Antibody Fv variants against putative RNase AF_2433

Target, putative RNase AF_2433 from Archaeoglobus fulgidus: MRRERYLEKIEYIVEALSEIPERVKTPIEVSGVFYNLLTSIESAMDISAMLVKDLGGRVEDDYSNVEMLKELGIIDEELAEGLKKCNGLRNWLVHRYNRVDKELVLSSVEEVKALLLKFIQRVEDVLEKIEP

Starting Fv, numbered sequentially along each chain: VH: EVQLVQSGAEVKKPGESLKISCKGSGYINFGQIMAWVRQMPGKGLEWMGMIIVNIGAARYSPSFQGQVTISADKSITTAYLQWSSLKASDTAMYYCARLEFALGGVYAYWGQGTLVTVSS VL: DIVMTQTPLSSPVTLGQPASISCRSSQSSVDSSGNNYLSWLQQRPGQPPRLLIYKVSNRASGVPDRFSGSGAGTDFTLKISRVEAEDVGVYYCMQSSQEPPTFGGGTKVEIK

The two are predicted to dock like this:
Amino acid sequence: MRRERYLEKIEYIVEALSEIPERVKTPIEVSGVFYNLLTSIESAMDISAMLVKDLGGRVEDDYSNVEMLKELGIIDEELAEGLKKCNGLRNWLVHRYNRVDKELVLSSVEEVKALLLKFIQRVEDVLEKIEP
Amino acid sequence: EVQLVQSGAEVKKPGESLKISCKGSGYINFGQIMAWVRQMPGKGLEWMGMIIVNIGAARYSPSFQGQVTISADKSITTAYLQWSSLKASDTAMYYCARLEFALGGVYAYWGQGTLVTVSS
Amino acid sequence: DIVMTQTPLSSPVTLGQPASISCRSSQSSVDSSGNNYLSWLQQRPGQPPRLLIYKVSNRASGVPDRFSGSGAGTDFTLKISRVEAEDVGVYYCMQSSQEPPTFGGGTKVEIK
Repeated sequence: MRRERYLEKIEYIVEALSEIPERVKTPIEVSGVFYNLLTSIESAMDISAMLVKDLGGRVEDDYSNVEMLKELGIIDEELAEGLKKCNGLRNWLVHRYNRVDKELVLSSVEEVKALLLKFIQRVEDVLEKIEP
Repeated sequence: EVQLVQSGAEVKKPGESLKISCKGSGYINFGQIMAWVRQMPGKGLEWMGMIIVNIGAARYSPSFQGQVTISADKSITTAYLQWSSLKASDTAMYYCARLEFALGGVYAYWGQGTLVTVSS
Repeated sequence: DIVMTQTPLSSPVTLGQPASISCRSSQSSVDSSGNNYLSWLQQRPGQPPRLLIYKVSNRASGVPDRFSGSGAGTDFTLKISRVEAEDVGVYYCMQSSQEPPTFGGGTKVEIK
């Protein structure tokens, strides 16, 4: 049951990232990149909260949950900093004046993808250890 | 460690052009937003504008729109602030600052400042 | 633009005594997720600004615990529990939730 919930979140991130085209030509494609980038980060933050709870930590805000995973030894300092930057980027992009910062969105895609895929691999490794 | 190193102090006459620089080092992330902040003698801080260094996209405070140019050279992680014709009222300290998304989008890192003196 | 108003303009303080600085914004800087991008900067004499507090109450790395931030809505406070000689300088509040980011007018803390 719990493992299936994690896998649903992981599959969502993989699908959202796979829908981002290699080349973006139209305003609608930019909106699609924006949506998929934000929702993949959001799902990664949900996974962080779930892991904190399942490992006996106190669930708090998304920044604190990522920091707790580092303190628990689940992720290293570099990945923790990367995930906190992803969360900051998401919040920044969502709260800007009804205007999508398309240049920031597009320039961020490759680094966010790399960080989230690395996080997913760590989550899968942890799930194997806690589920005999 | 993030560091911002600015070009040295400038003494200029009215009507001259000027370009000052701010070079960043350390971790590079998400387009690198760098801002310019003016501090007139004995006064507070004023955000002039910013640039996304990786793509060269600049935005300006309404108070500074059309009065300065902000540009970048991403190959050396450097932002620039430029005047085509300086005025005595441009005499000020100019700081660059870098946005940090891990802290929620706050200008966490500041350069040492570049003093620009414009006098006849 | 969001106007940031600081009081007092000057805060002369006896060494070891507390200081309190107020900042008021002309409108709320809270985003739809409840985040408030209100920060405090310290500028010591002859030095560039330095981040002290971010998101209202979080101390930046290396900032002593005698500094604390608080507030909600449009009213914010920076407190120094026991002022030391190295705390002399000008303190600015700043909002970065709306563009352009804006600063308060500054509060000078000095030893009397």

The structures and binding effects described here, however plausible, were computed and not measured.

Light-chain Y37Q/Q98E left the modelled interaction about as strong as that of the starting parent. In CDR-L1, Y37 had grazed target N91 and H95, whereas glutamine made no lasting contact. In CDR-L3, E98 stayed peripheral, brushing target H95 as well as R96. Neither original side chain appeared to contribute much, and the parent was kept.

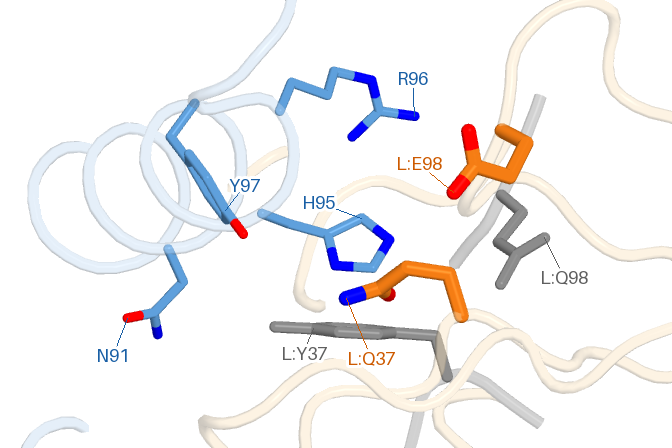
Light-chain Y37Q/Q98E near target N91, H95, R96 and Y97, with old side chains gray, new ones orange and target residues blue. Only one of the repeated predictions is pictured each time, with dashes for its possible hydrogen bonds; a bond that most other predictions lack is treated as absent in the text.

With heavy-chain G104D, the modelled interaction got stronger. This CDR-H3 glycine had scarcely reached target Y63. Aspartate rested against that residue, hydrogen-bonded to target Y63 and N91, and made a backbone hydrogen bond with target R96, while light-chain S97 lost its own. A short carboxylate probably suited these neighboring hydrogen-bond donors. The mutant became the parent.

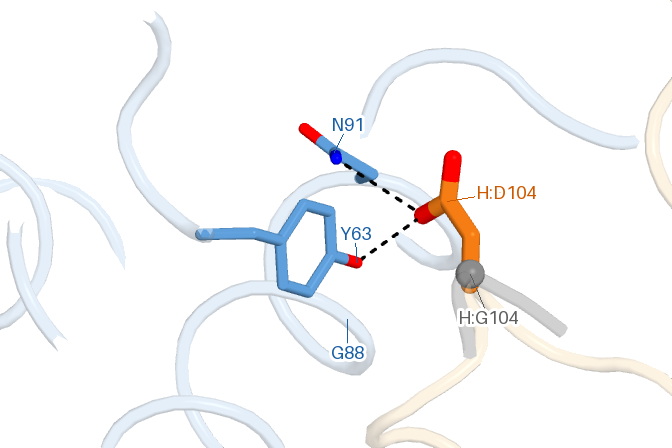
Heavy-chain G104D beside target Y63, G88 and N91.

Heavy-chain I55N with light-chain E99K made the modelled interaction far weaker. In CDR-H2, I55 had lain against target E103 and S107; asparagine gained a hydrogen bond to the E103 backbone but lost S107. In CDR-L3, lysine hydrogen-bonded to target Y97, but the charge reversal removed a salt bridge to target R99. Either loss could have mattered, and both mutations were dropped.

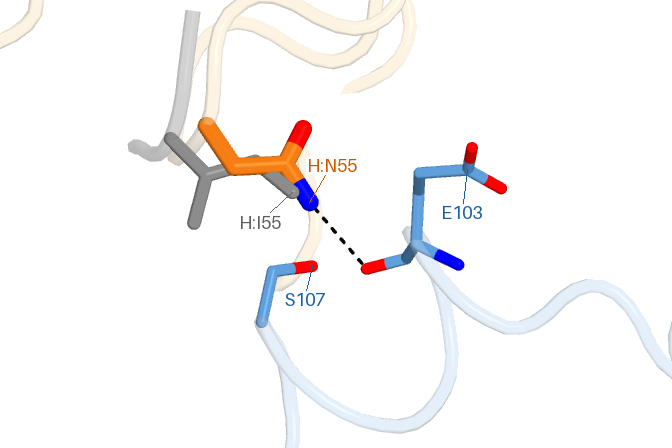
Heavy-chain I55N with target E103 and S107.

Light-chain Y37Q/S97L strengthened the modelled interaction and was carried forward. The contacts did not explain why: Q37 gave up the tyrosine's packing against target R96, and L97 only brushed R96, where serine had brushed both it and target Y97. Y37Q had earlier been part of a neutral pair, but on a different parent, so neither mutation could be credited alone.

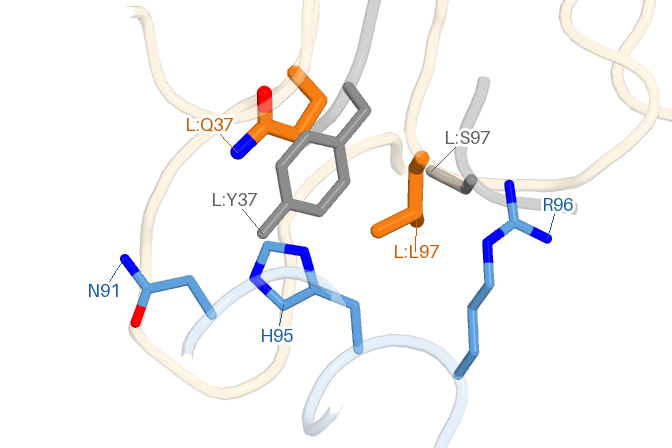
Light-chain Y37Q/S97L near target N91, H95 and R96.

The mutant combining heavy-chain N54S and light-chain D31K showed little change in the modelled interaction. Heavy-chain position 54 remained at the fringe of target S107. Light-chain K31 still leaned on target H95, but hydrogen-bonded to target Y97 where aspartate had bonded to H95, plausibly an even trade. The parent stayed.

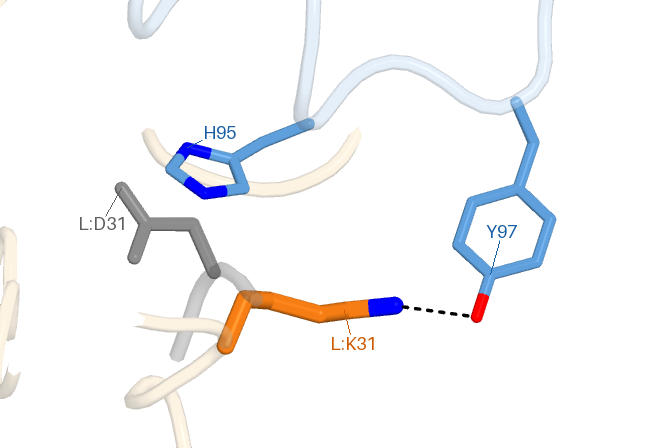
Light-chain D31K beside target H95 and Y97.

Light-chain Q37T weakened the modelled interaction and was not kept. Neither glutamine nor threonine held a stable contact with the target here, so direct contacts offered no explanation. The shorter, branched side chain may have acted indirectly, since nearby light-chain residues gained contacts while heavy-chain F30 lost target C86.

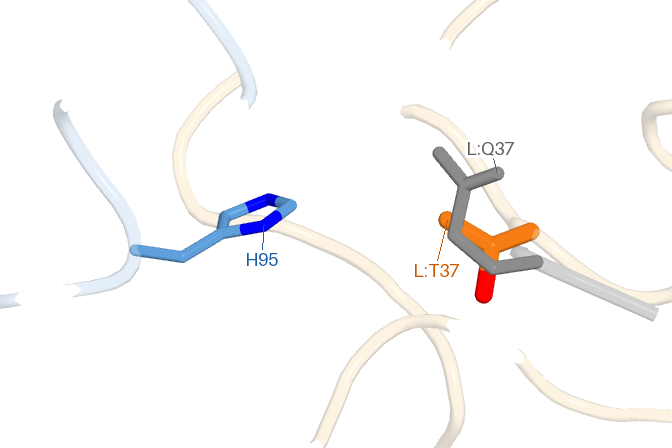
Light-chain Q37T with target H95.

After heavy-chain L99K and light-chain S33G, the modelled interaction was weaker. Lysine lay against target W92 as leucine had, but may have paid a price for bringing a charge into a hydrophobic contact. The light-chain glycine exchanged a marginal contact with target N91 for one with H95, and could have loosened CDR-L1. The two effects were not separated, and the parent was retained.

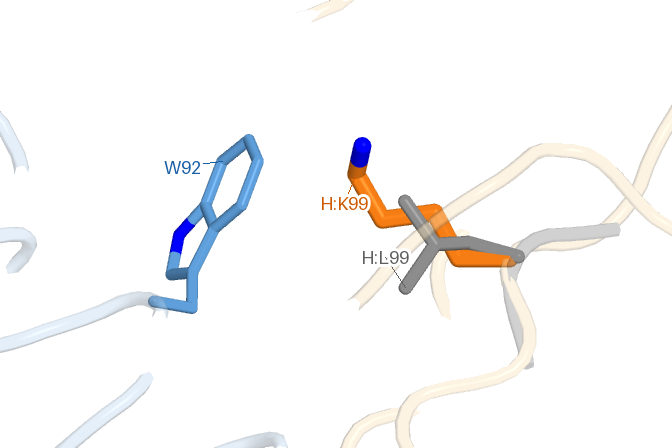
Heavy-chain L99K against target W92.

Heavy-chain D104T gave a much weaker modelled interaction. The aspartate's hydrogen bonds to target Y63 and N91 disappeared, along with its packing against Y63, and threonine only skimmed target G88 and N91. Together with the glycine result, this suggested that the site needed the reach and acceptor oxygens of a carboxylate, which a small hydroxyl side chain could not replace. Aspartate was kept.

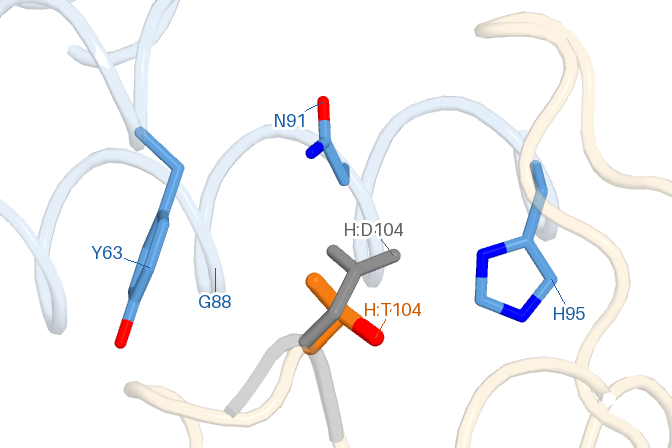
Heavy-chain D104T among target Y63, G88, N91 and H95.

Heavy-chain Y27R/I28K made the modelled interaction slightly stronger and became the parent. In CDR-H1, Y27 had only grazed target K85 and E111, and I28 had no consistent partner. R27 formed a salt bridge with target E81, and K28 made a backbone hydrogen bond with target K85. Either new contact might have supplied the small gain.

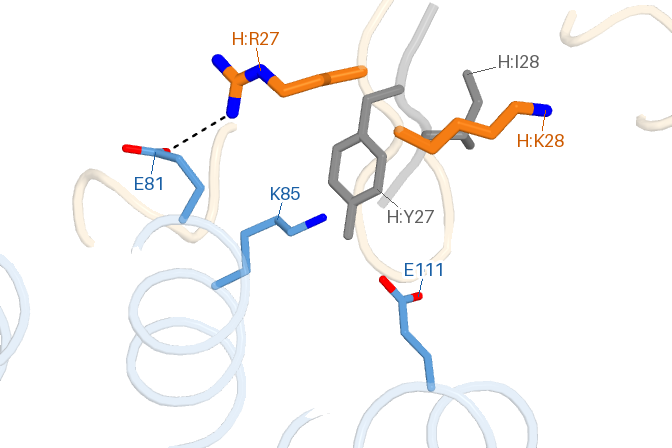
Heavy-chain Y27R/I28K near target E81, K85 and E111.

With heavy-chain G31V and light-chain S96L, the modelled interaction held about level. Valine settled against target L104, which glycine had hardly reached, and leucine met target W92 in place of the serine's backbone hydrogen bond with target R96. However, heavy-chain R27 and K28 lost their bonds to target E81 and K85, perhaps cancelling the added hydrophobic contact. The parent was unchanged.

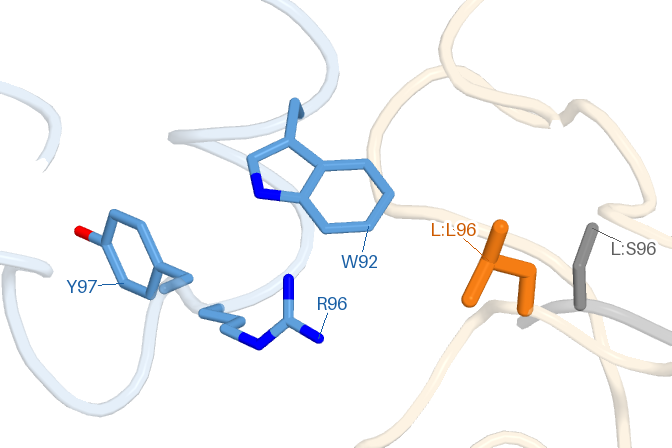
Light-chain S96L with target W92, R96 and Y97.

Heavy-chain F30L/A57Y/G105W greatly weakened the modelled interaction and was discarded. F30 had spanned target K85, C86, L89, S108, E111 and V112, and the smaller leucine no longer reached S108 or V112. Y57 made fuller contact with target E103. W105 lay across target N91, W92 and H95, but lacked the glycine's backbone hydrogen bond with R96. The salt bridge from heavy-chain R27 also broke. Poorer filling at position 30 or crowding at 105 were plausible causes, though neither was isolated.

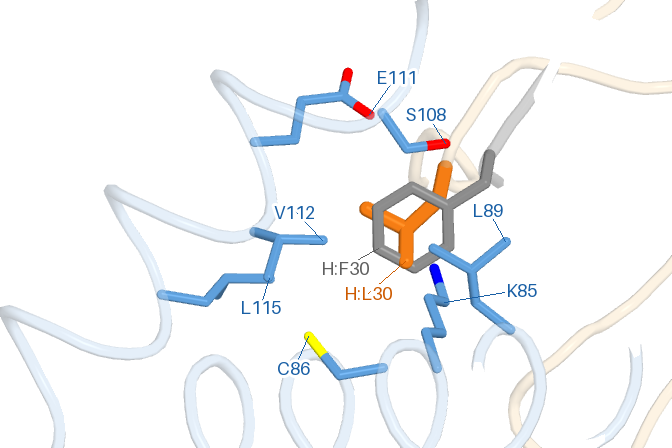
Heavy-chain F30L among target K85, C86, L89, S108, E111, V112 and L115.

Light-chain E99I probably made the modelled interaction weaker, and was not adopted. Glutamate had rested on target Y97 and paired with target R99. The mutant was modelled in a different pose, with I99 against target K129 through P132 at the C-terminus and its backbone bonded to that of target E128. The salt bridge may have helped orient the Fv, but the move made a residue-level reading uncertain.

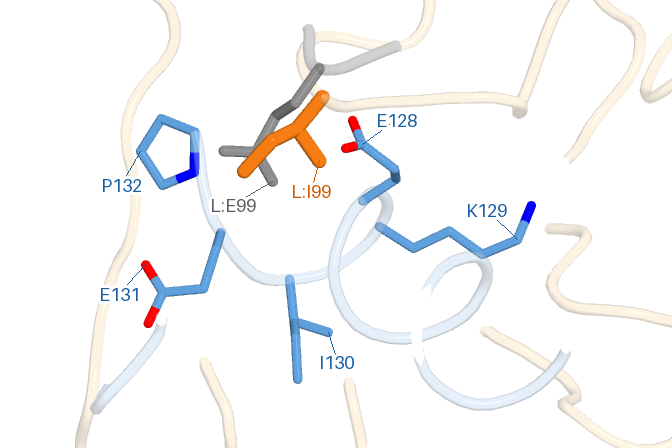
Light-chain E99I near target E128 through P132, with the old binder laid onto the new pose.

Heavy-chain R27Y/G31V with light-chain S96L produced a slightly stronger modelled interaction and became the parent. Y27 lay against target K85, giving up the arginine's salt bridge to E81. V31 contacted target L104 and S108, and light-chain L96 met target W92 while keeping the backbone hydrogen bond with R96. Only R27Y distinguished this mutant from the earlier neutral pair, so tyrosine seemed a little better suited to this background.

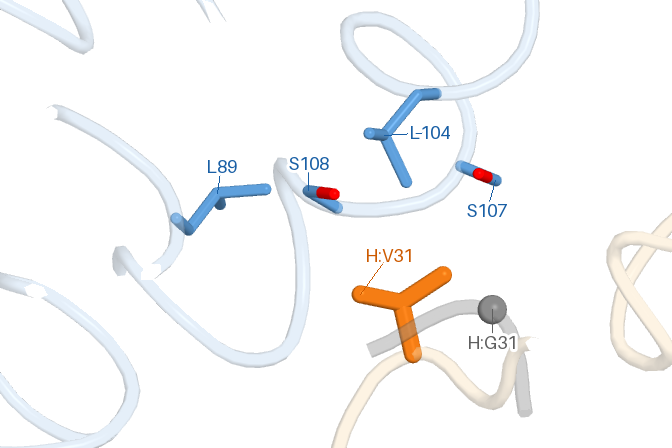
Heavy-chain G31V with target L89, L104, S107 and S108.

Heavy-chain K28E with light-chain L96E made no appreciable difference to the modelled interaction. E28 formed a salt bridge with target K85, which lysine had merely brushed. Light-chain E96 lost the leucine's contact with target W92 but had backbone hydrogen bonds with both R96 and Y97. Gains and losses may have balanced, and the parent stood.

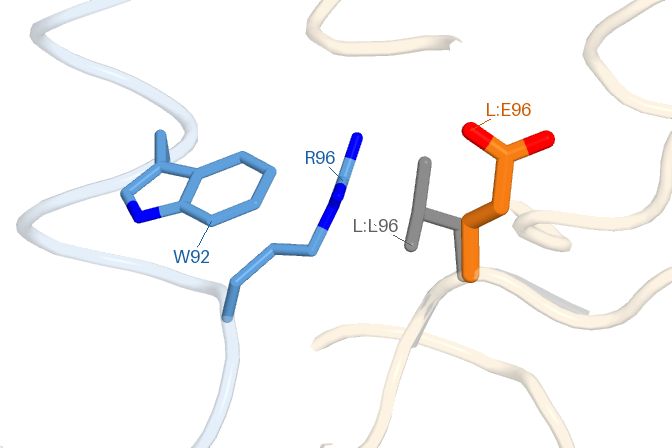
Light-chain L96E beside target W92 and R96.

The best design overall carried heavy-chain I28K/G31V/G104D and light-chain Y37Q/S96L/S97L. Its modelled interaction was far stronger than that of the starting Fv, and its interface was predicted with confidence.

Final Fv: VH: EVQLVQSGAEVKKPGESLKISCKGSGYKNFVQIMAWVRQMPGKGLEWMGMIIVNIGAARYSPSFQGQVTISADKSITTAYLQWSSLKASDTAMYYCARLEFALDGVYAYWGQGTLVTVSS VL: DIVMTQTPLSSPVTLGQPASISCRSSQSSVDSSGNNQLSWLQQRPGQPPRLLIYKVSNRASGVPDRFSGSGAGTDFTLKISRVEAEDVGVYYCMQLLQEPPTFGGGTKVEIK

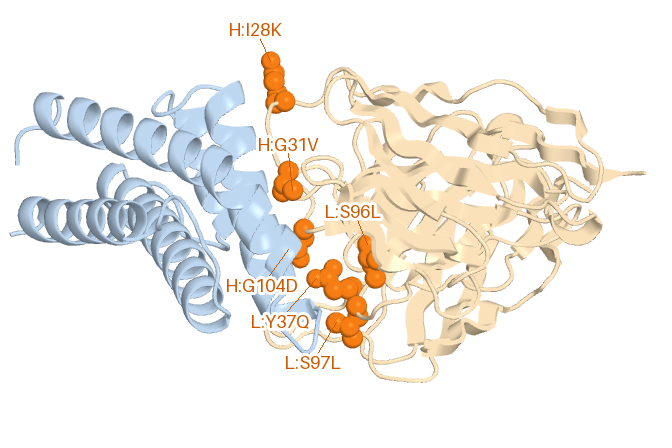
The whole final complex, with the target pale blue, the binder pale orange and side chains that differ from the start as orange spheres.

The predictions most clearly favored aspartate at heavy-chain 104, hydrogen-bonded to target Y63 and N91. The preferred designs also covered the target's helical face with hydrophobic side chains: heavy-chain F30 against target L89 and V112, heavy-chain L99 and F101 against target W92, and heavy-chain V31, I52 and I55 along target E103 to S108. Support for these came from contacts or combined mutations. Around them, heavy-chain R59 paired with target D101, and light-chain E99 lay against target Y97. Glutamine was favored over threonine at light-chain 37, and hydrogen-bonded to target R96 in the final model.

Heavy-chain 28 and light-chain 31 and 96 tolerated charge changes in the combinations tried. The predictions argued against glycine or threonine at heavy-chain 104 and, less certainly, against removing the acid at light-chain 99, putting polar residues at heavy-chain 55 or 99, shrinking heavy-chain F30 or adding bulk at heavy-chain G105.